The binder covered a patch of β-strands and neighboring loops on a DUF4489 domain-containing protein from Clostridium, a surface with both nonpolar and charged side chains. It was a 63-residue minibinder with two helices joined by a long loop. Every structure here was computed, and every verdict rests on predictions about the interface, not on measured affinity.

Target sequence: MPQNLVLRTGSTNLTNVSKIVTTPILLTGTAASTAILQTIPITLNNINSSVLLTGTITFTIQDTVADNTIGPLSLQILRSVNGVNTIIYRSDFLYELIPYLTNLNMSYQFGFQWIDNPSSSLCPDPCLNSTDTCVNSPINYTFQIATLGLPNTTQSAGLVAQDYYSLTLVEISK

Starting binder: MTEEEAIRWFRERVREQREEWERLRREGKLAPDLPPYDEEAMLRKFENFVRRLYRRIRERRRQ

The predicted pose of the binder on its target:
Amino acid sequence: MPQNLVLRTGSTNLTNVSKIVTTPILLTGTAASTAILQTIPITLNNINSSVLLTGTITFTIQDTVADNTIGPLSLQILRSVNGVNTIIYRSDFLYELIPYLTNLNMSYQFGFQWIDNPSSSLCPDPCLNSTDTCVNSPINYTFQIATLGLPNTTQSAGLVAQDYYSLTLVEISK
Amino acid sequence: MTEEEAIRWFRERVREQREEWERLRREGKLAPDLPPYDEEAMLRKFENFVRRLYRRIRERRRQ
Repeated sequence: MPQNLVLRTGSTNLTNVSKIVTTPILLTGTAASTAILQTIPITLNNINSSVLLTGTITFTIQDTVADNTIGPLSLQILRSVNGVNTIIYRSDFLYELIPYLTNLNMSYQFGFQWIDNPSSSLCPDPCLNSTDTCVNSPINYTFQIATLGLPNTTQSAGLVAQDYYSLTLVEISK
Repeated sequence: MTEEEAIRWFRERVREQREEWERLRREGKLAPDLPPYDEEAMLRKFENFVRRLYRRIRERRRQ
């Protein structure tokens, strides 16, 4: 055998959305809330493929009082197929603050990598040997930030001007 | 907010997060391959954060 190289020919099903924020995307208040960053559609070349989701998101926490306790935040990724939403990724995290300052303004960077298997939403019939039961519908992946409530009304968390995100979806054939 | 009040506040948030995860799972809104919510790990993270924060505050007040 002359070579054992495995080459993928043809087009790669890859989408990237990268944005530098100009209009803030903020969570505020002591009640649960979410804010959408981006929705990215993809239609798979192969219905049984996985989707690699990867990206970087920067965000900023602001607080105007001297009691700078930080509430938990999450990144959520939702898969939507035919109007049915499923959370396929959720990372809950906490940020450590520098001691009590008035006018807290801290920037952070979060990276993620996750593999989603959407076939259960595309092929809900457990018998996957029939193409009549599988519909290769477009998939929407929504990236959002969420909180169950910030600790006080003077705190905000999210993306302000000059924050950015870069989000990539790649189809991985089985 | 005192150190004890902050710890209590974070414990309540972690309980609410676990309850939300359990509800979403019962409703079929979570992908089945997501791990269960690790409440103990989250409590450790939040309490350690709060204790470190309040230790730093006390040290700055002494100086």

In the starting model, the binder's first helix lay against target Ile70, Pro72, Arg90 and the loop from Leu148 to Pro151. The connecting loop ran along target Ile87 and Ile88, and the second helix reached from target Asp92 to Tyr100. This design was the first baseline, the best so far, on which each variant was built and against which it was judged.

The Met1→Leu + Leu34→Ser + Arg52→His mutant was predicted to bind far less avidly than the baseline. It could not be placed reliably on the target, so its contacts were unknown. Binder Met1 had touched target Asp67 and Thr69, while Arg52 had no consistent partner. Leu34 had nestled against target Ile87, Ile88 and Trp114, a greasy spot that probably suited a small, polar serine poorly.

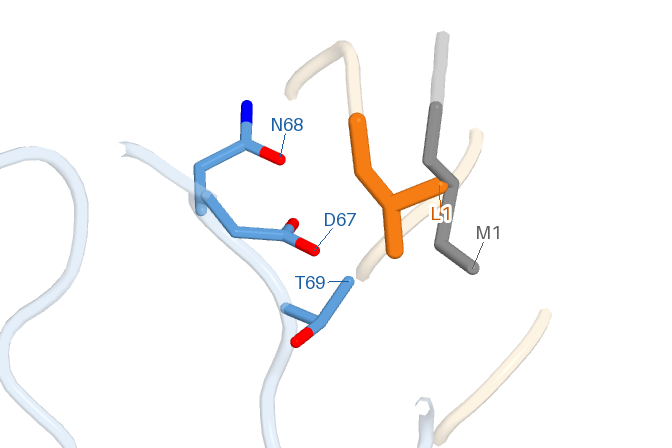
Met1→Leu near target Asp67, Asn68 and Thr69, with the old side chain gray, the new one orange and target residues blue. In every panel, a dashed line is a polar contact in that particular model; the discussion ignores those that don't recur across predictions.

With Gln17→Asn + Leu34→Ala + Arg56→His, the modelled binder held the target far less firmly. Again, no dependable arrangement emerged. All three side chains became shorter, putting at risk binder Gln17's contact with target Leu148, Leu34's nonpolar packing and Arg56's salt bridge to target Glu96.

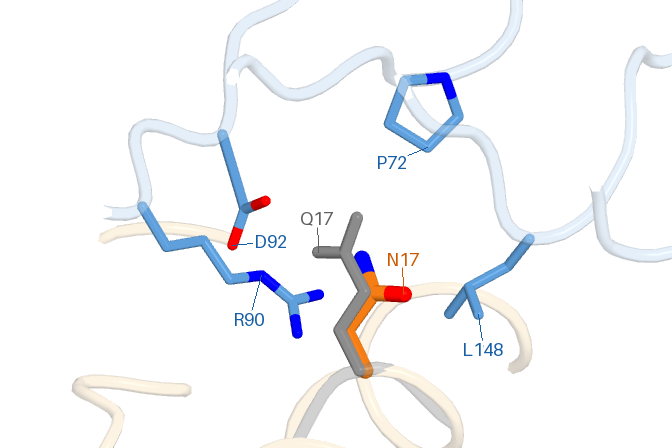
Gln17→Asn overlaid on the earlier pose, near target Arg90, Asp92 and Leu148.

In simulations, Leu30→Tyr + Tyr37→Asp + Arg56→Gln bound much less favorably than the baseline, with its position on the target unresolved. Binder Leu30 had rested on target Ile87. The new Asp37 might have been repelled by target Asp92, which the tyrosine had grazed, and a neutral Gln56 could not form a salt bridge with target Glu96.

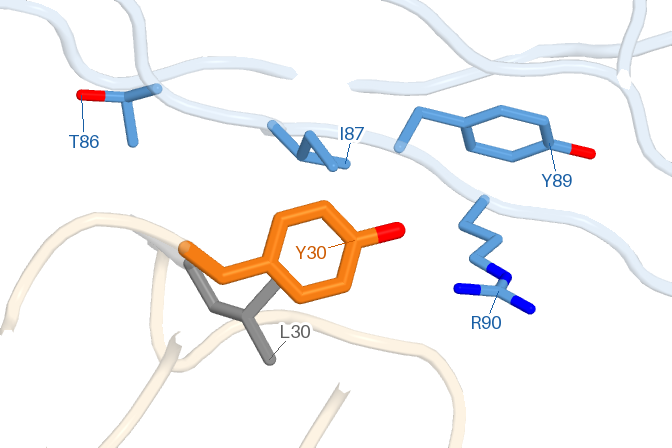
Leu30→Tyr overlaid on the earlier pose, near target Thr86, Ile87 and Tyr89.

Leu30→Glu + Phe46→Glu + Ile57→Phe appeared detrimental to predicted binding. This complex was also too uncertain to read. Two substitutions put negative charges where the binder had met target Ile87 and Leu94, plausibly a poor match for those hydrocarbon side chains. The third enlarged a residue that had lain against target Pro99 and Tyr100.

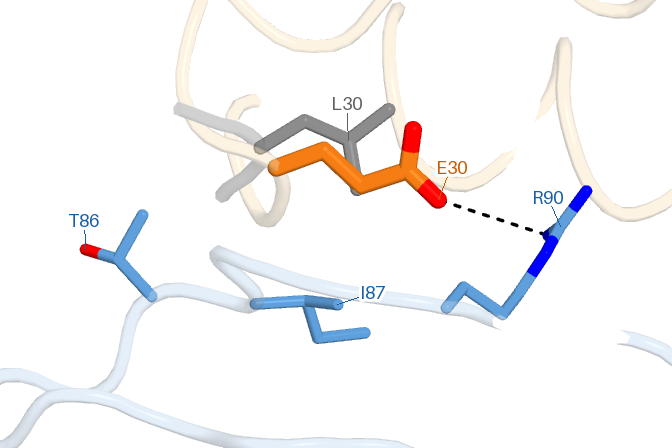
Leu30→Glu near target Thr86, Ile87 and Arg90.

The Phe10→Met + Trp21→Gln + Phe46→Ile mutant was expected to bind less avidly than the baseline. Binder Met10 and Ile46 kept their predecessors' partners, target Ile70 and Leu94. Gln21, however, only brushed target Arg90, and binder Glu20 lost its salt bridge to that arginine. A broad tryptophan ring makes a good resting place for arginine, so its removal may have loosened this region.

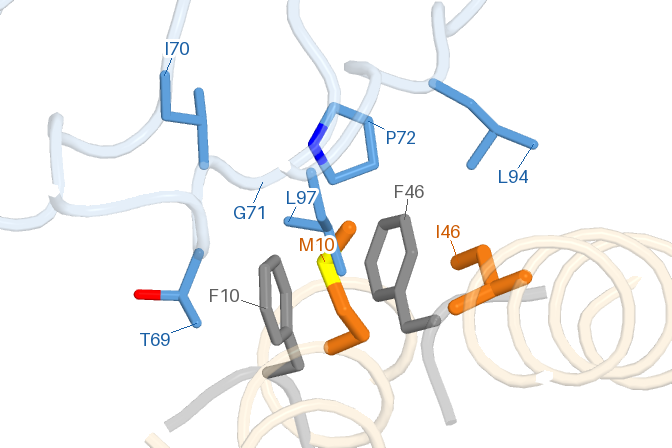
Phe10→Met + Phe46→Ile near target Ile70, Pro72 and Leu94.

With Trp9→Phe + Leu30→Val + Phe49→Ala, the binder was predicted to hold the target more firmly. Each side chain shrank, and the binder shifted. Phe9 kept target Leu150 and Pro151 while trading Pro72 for Gly149, and binder Met1 and Phe10 also reached Pro151. Val30 only skimmed target Ile87, and Ala49 kept target Leu94 but not Glu96.

Less bulk may have let the first helix settle against the target's Pro151 loop, even though the Glu20 salt bridge and a Met1 hydrogen bond were lost. No single substitution could be credited, and all three entered the new baseline.

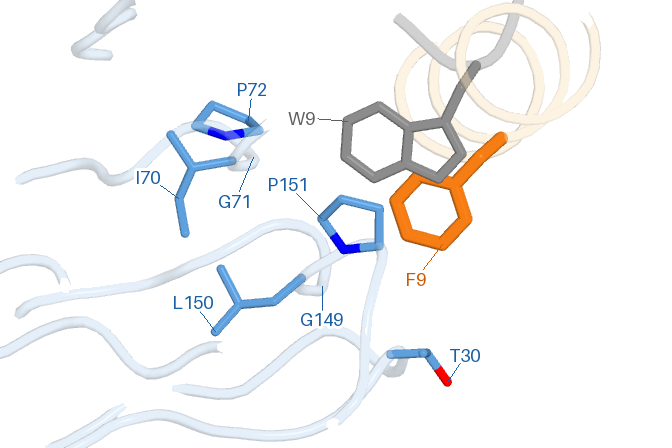
Trp9→Phe near target Pro72, Gly149, Leu150 and Pro151.

In the modelled complex, Gln17→Glu + Leu34→Ala + Lys45→Leu bound far less favorably than this baseline. Binder Glu17 gained a salt bridge to target Arg90 but sat near the like-charged Asp92. Ala34 retained only target Ile88, losing Ile87 and Trp114, and binder Asp33 came close to another negative charge, target Asp116. Leu45, like the lysine, hardly met target Leu94. The thinner packing at position 34 was a plausible contributor.

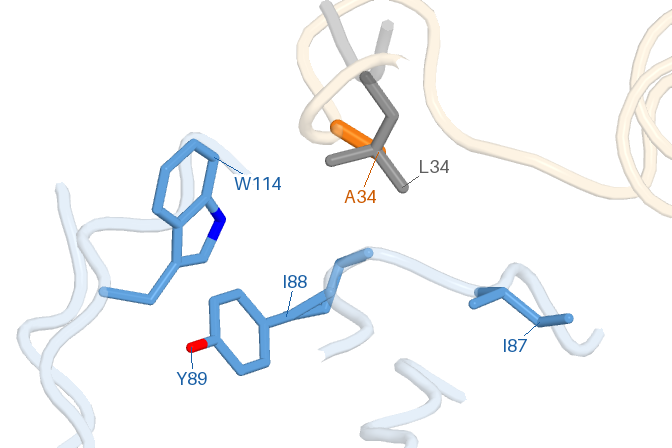
Leu34→Ala near target Ile87, Ile88 and Trp114.

Phe9→Ser + Arg13→Tyr + Ile57→Met appeared strongly detrimental to computed binding. Binder Ser9 made no lasting contact where phenylalanine had covered target Gly149, Leu150 and Pro151. Tyr13 touched target Pro72 and Leu148 but lacked arginine's hydrogen bond to the target Thr30 backbone, and Met57 met target Pro99 and Tyr100 instead of Asp67. Those new contacts apparently did not make up for the first helix's losses.

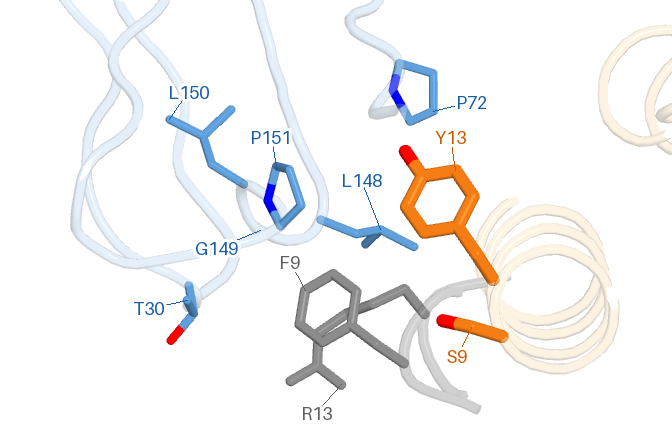
Phe9→Ser + Arg13→Tyr near target Thr30, Pro72, Leu148 and Pro151.

The Phe10→Tyr + Leu34→Met + Phe46→Tyr mutant was predicted to bind less avidly than the baseline. Binder Tyr10 hydrogen-bonded to the target Ile70 backbone but left Pro151. Met34 kept target Ile88 and exchanged Ile87 and Trp114 for Tyr89, while Tyr46 held target Leu94 but lost Pro72 and Leu148. Even these conservative changes rearranged the packing, perhaps at a greater cost than the hydrogen bond repaid.

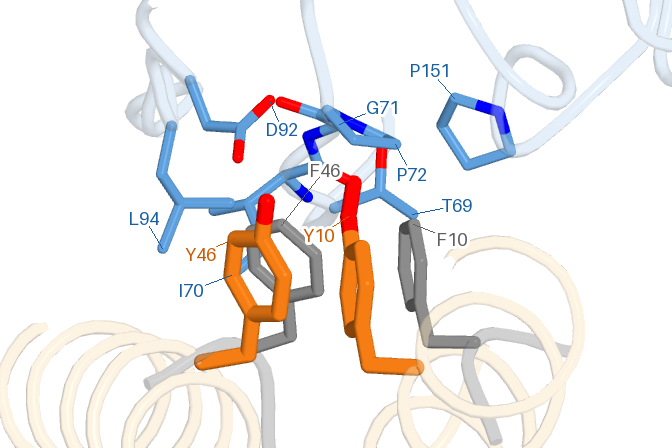
Phe10→Tyr + Phe46→Tyr near target Ile70, Pro72, Leu94 and Pro151.

With Phe9→Gln + Phe46→Leu + Ile57→Arg, the modelled binder held the target less firmly. It shifted, leaving Leu46 on target Leu94 alone and Arg57 on target Tyr100. Gln9, like serine before it, found no stable partner, and binder Met1 and Phe10 came off target Pro151. That loop seemed to favor a nonpolar face at position 9.

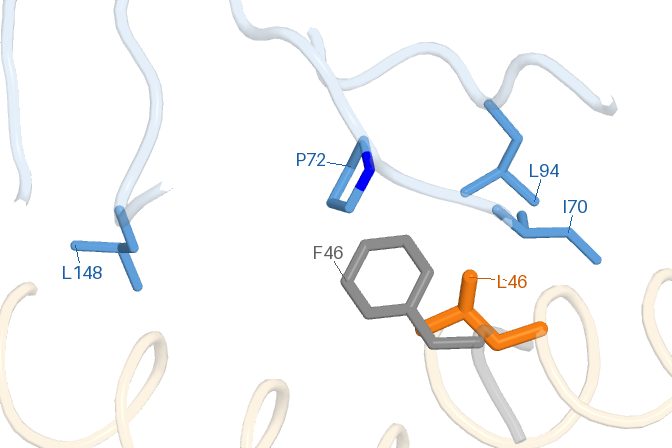
Phe46→Leu near target Pro72, Leu94 and Leu148.

In simulations, Ala31→Leu + Arg56→Glu + Arg60→Gln bound far less favorably than the baseline. Binder Leu31 preserved the backbone hydrogen bond to target Ile87 and the contact with Ile88. Gln60 lost target Tyr100, and Glu56 gave up the salt bridge to target Glu96. Reversing the charge beside an acidic partner was a likely liability, though it was not tested alone.

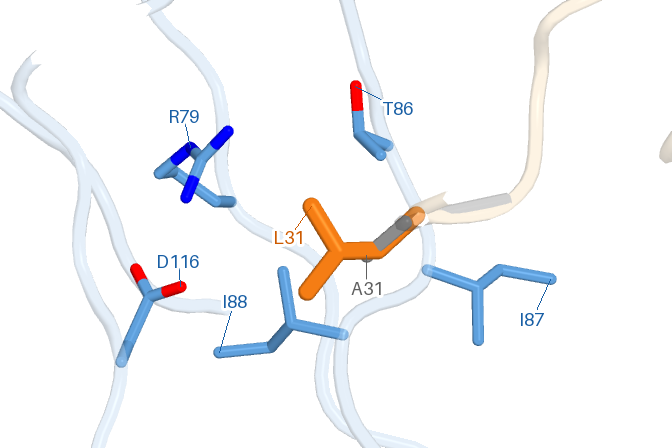
Ala31→Leu near target Thr86, Ile87 and Ile88.

Gln17→Ile + Lys29→Gln + Arg52→Tyr appeared harmful to predicted binding. Binder Gln29 kept the backbone hydrogen bond to target Ile87, but Ile17 lost target Arg90 while retaining Leu148. Arg52, which in this baseline formed a salt bridge with target Glu96, gave way to a tyrosine with no regular partner. Both charged target residues may have been better served by the original side chains.

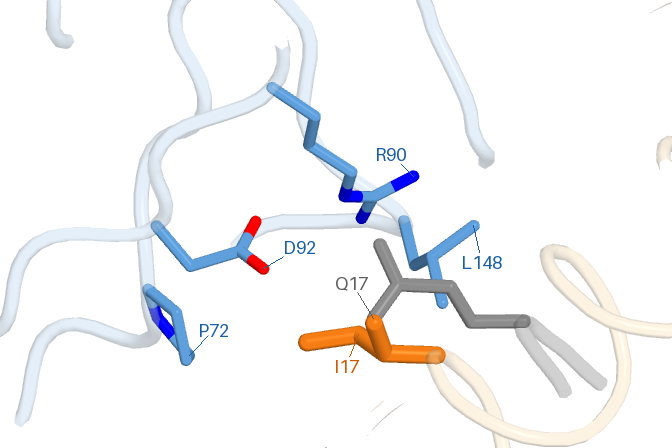
Gln17→Ile near target Arg90, Asp92 and Leu148.

The Ile57→Tyr mutant was expected to bind less avidly than the baseline. Near the end of the binder's second helix, isoleucine had touched target Asp67, whereas tyrosine only grazed target Tyr100. Farther away, binder Phe10 lost target Pro151 and Lys45 gained a hydrogen bond to the target Asp92 backbone. The substitution was responsible, but these scattered changes did not clearly show why.

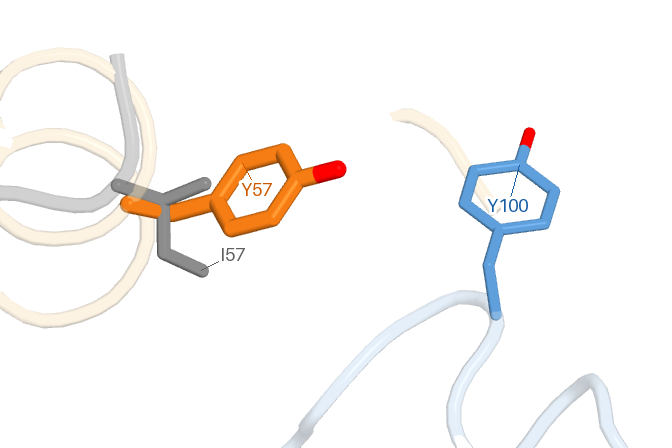
Ile57→Tyr near target Tyr100, with the old binder overlaid on the new pose.

With Ala31→Asn + Met42→Phe + Tyr54→Arg, the binder was predicted to hold the target far less firmly. Asn31 kept alanine's contacts, Phe42 added target Leu94 and Leu148 to its contact with Asp92, and position 54 remained unengaged. Binder Phe10 and Phe46 lost target Gly71 and Pro72, respectively, but the contacts did little to explain so large a drop.

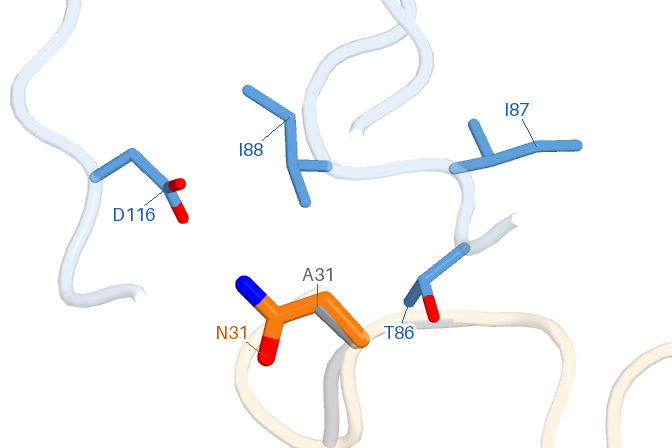
Ala31→Asn near target Ile87, Ile88 and Asp116.

In the computed complex, Ala6→Leu bound more favorably than the baseline. Alanine, early in the binder's first helix, had scarcely reached target Thr69. The longer leucine lay against target Pro151, presumably burying more of its nonpolar ring. Although binder Ile57 lost target Asp67, this lone substitution was enough for the gain and joined the baseline.

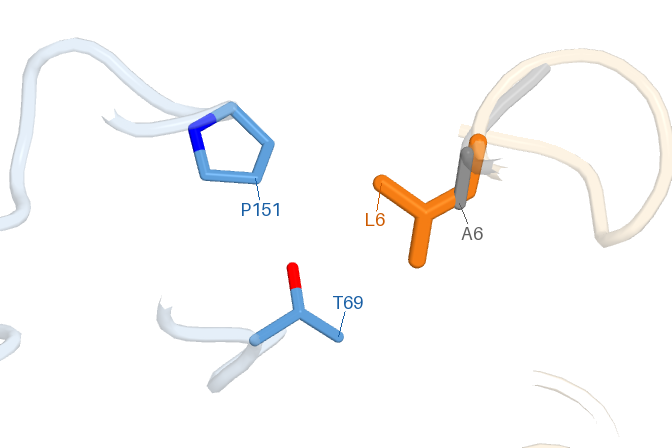
Ala6→Leu near target Thr69 and Pro151.

Leu34→Ala appeared detrimental to modelled binding. Binder Ala34 again kept target Ile88 while losing Ile87 and Trp114. Its neighbors partly filled in, with Pro35 touching Trp114 and Asp33 hydrogen-bonding to target Asn117, but that did not suffice. Tested alone, the substitution confirmed that leucine mattered in these models, probably because a methyl group could not span the hydrophobic patch.

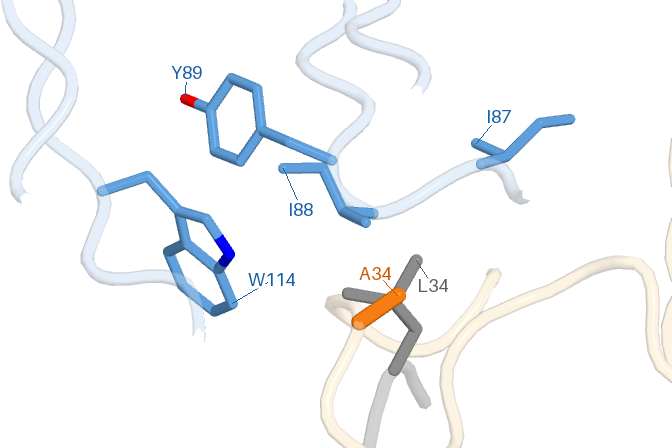
Leu34→Ala near target Ile87, Ile88, Tyr89 and Trp114.

The Trp21→Gln + Lys29→Arg + Leu34→Ala mutant was predicted to bind less avidly than the baseline. Binder Arg29 preserved the backbone hydrogen bond to target Ile87. Both Trp21 and Leu34 had leaned on that isoleucine, but Gln21 only brushed it and target Arg90, and Ala34 reached just Ile88. The likely result was a more thinly covered strand.

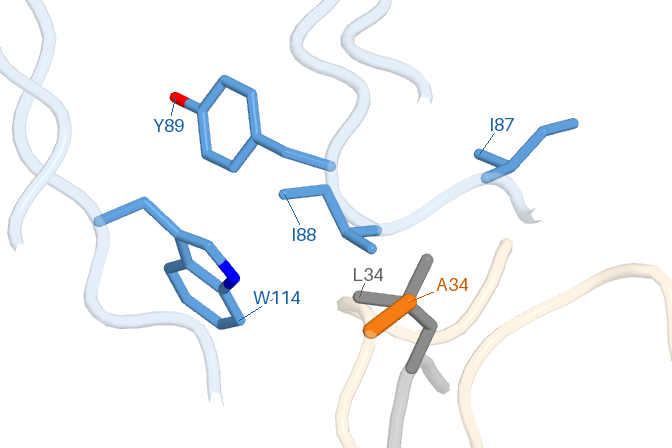
Leu34→Ala beside target Ile87, Ile88, Tyr89 and Trp114.

With Phe10→Trp + Gln17→Glu + Phe46→Leu, the modelled binder held the target more firmly. Binder Trp10 kept target Pro72 and Pro151, extended over Ile70 and Gly71, and hydrogen-bonded to the Ile70 backbone. Unlike tyrosine earlier, it made that bond without leaving Pro151. Glu17 kept target Leu148 and formed a salt bridge with Arg90, while Leu46 kept target Pro72 and Leu94 and traded Leu148 for Gly71.

The smaller Leu46 may have made room for the tryptophan, since both met the same stretch of target. Glu17 and Leu46 had each appeared in variants that fared worse, so their value could depend on the accompanying changes. All three were carried forward.

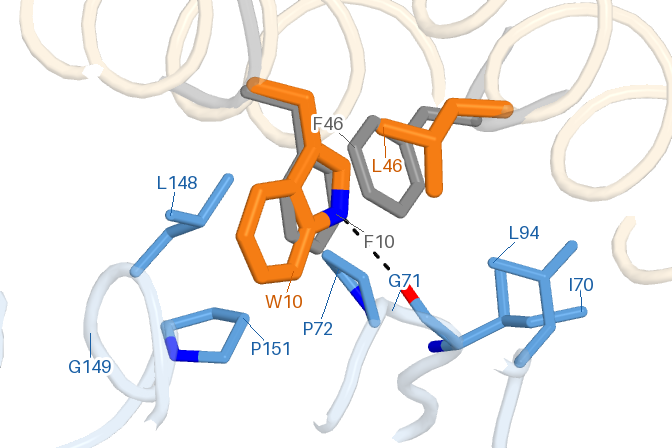
Phe10→Trp + Phe46→Leu near target Ile70, Gly71, Pro72, Leu94 and Pro151.

That variant was the best overall, with a confidently modelled interface and far better predicted binding than the start. It carried Ala6→Leu + Trp9→Phe + Phe10→Trp + Gln17→Glu + Leu30→Val + Phe46→Leu + Phe49→Ala.

Final binder: MTEEELIRFWRERVREEREEWERLRREGKVAPDLPPYDEEAMLRKLENAVRRLYRRIRERRRQ

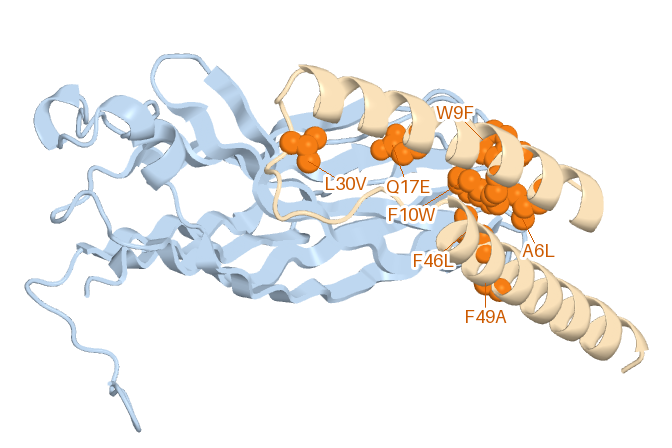
The final complex, with the target pale blue, the binder pale orange and side chains that differ from the start as orange spheres.

The predictions favored well-fitted nonpolar side chains in two areas. Around target Ile70 to Pro72 and Gly149 to Pro151, that meant binder Leu6, Phe9 and Trp10, with the more compact Leu46 and Ala49 alongside. At target Ile87, Ile88 and Trp114, it meant binder Leu34, next to backbone hydrogen bonds from positions 29 and 31. The two leucines at positions 6 and 34 had the most direct support, from single substitutions.

The favored design also matched the target's polar groups, with binder Glu17 and Trp21 at target Arg90, binder Arg56 at target Glu96, and binder Arg13 at the target Thr30 backbone. The predictions argued against shrinking binder position 34 or putting tyrosine at 57. Less directly, they discouraged polar residues at 9, giving up the ring at 21, and removing positive charge opposite target Glu96.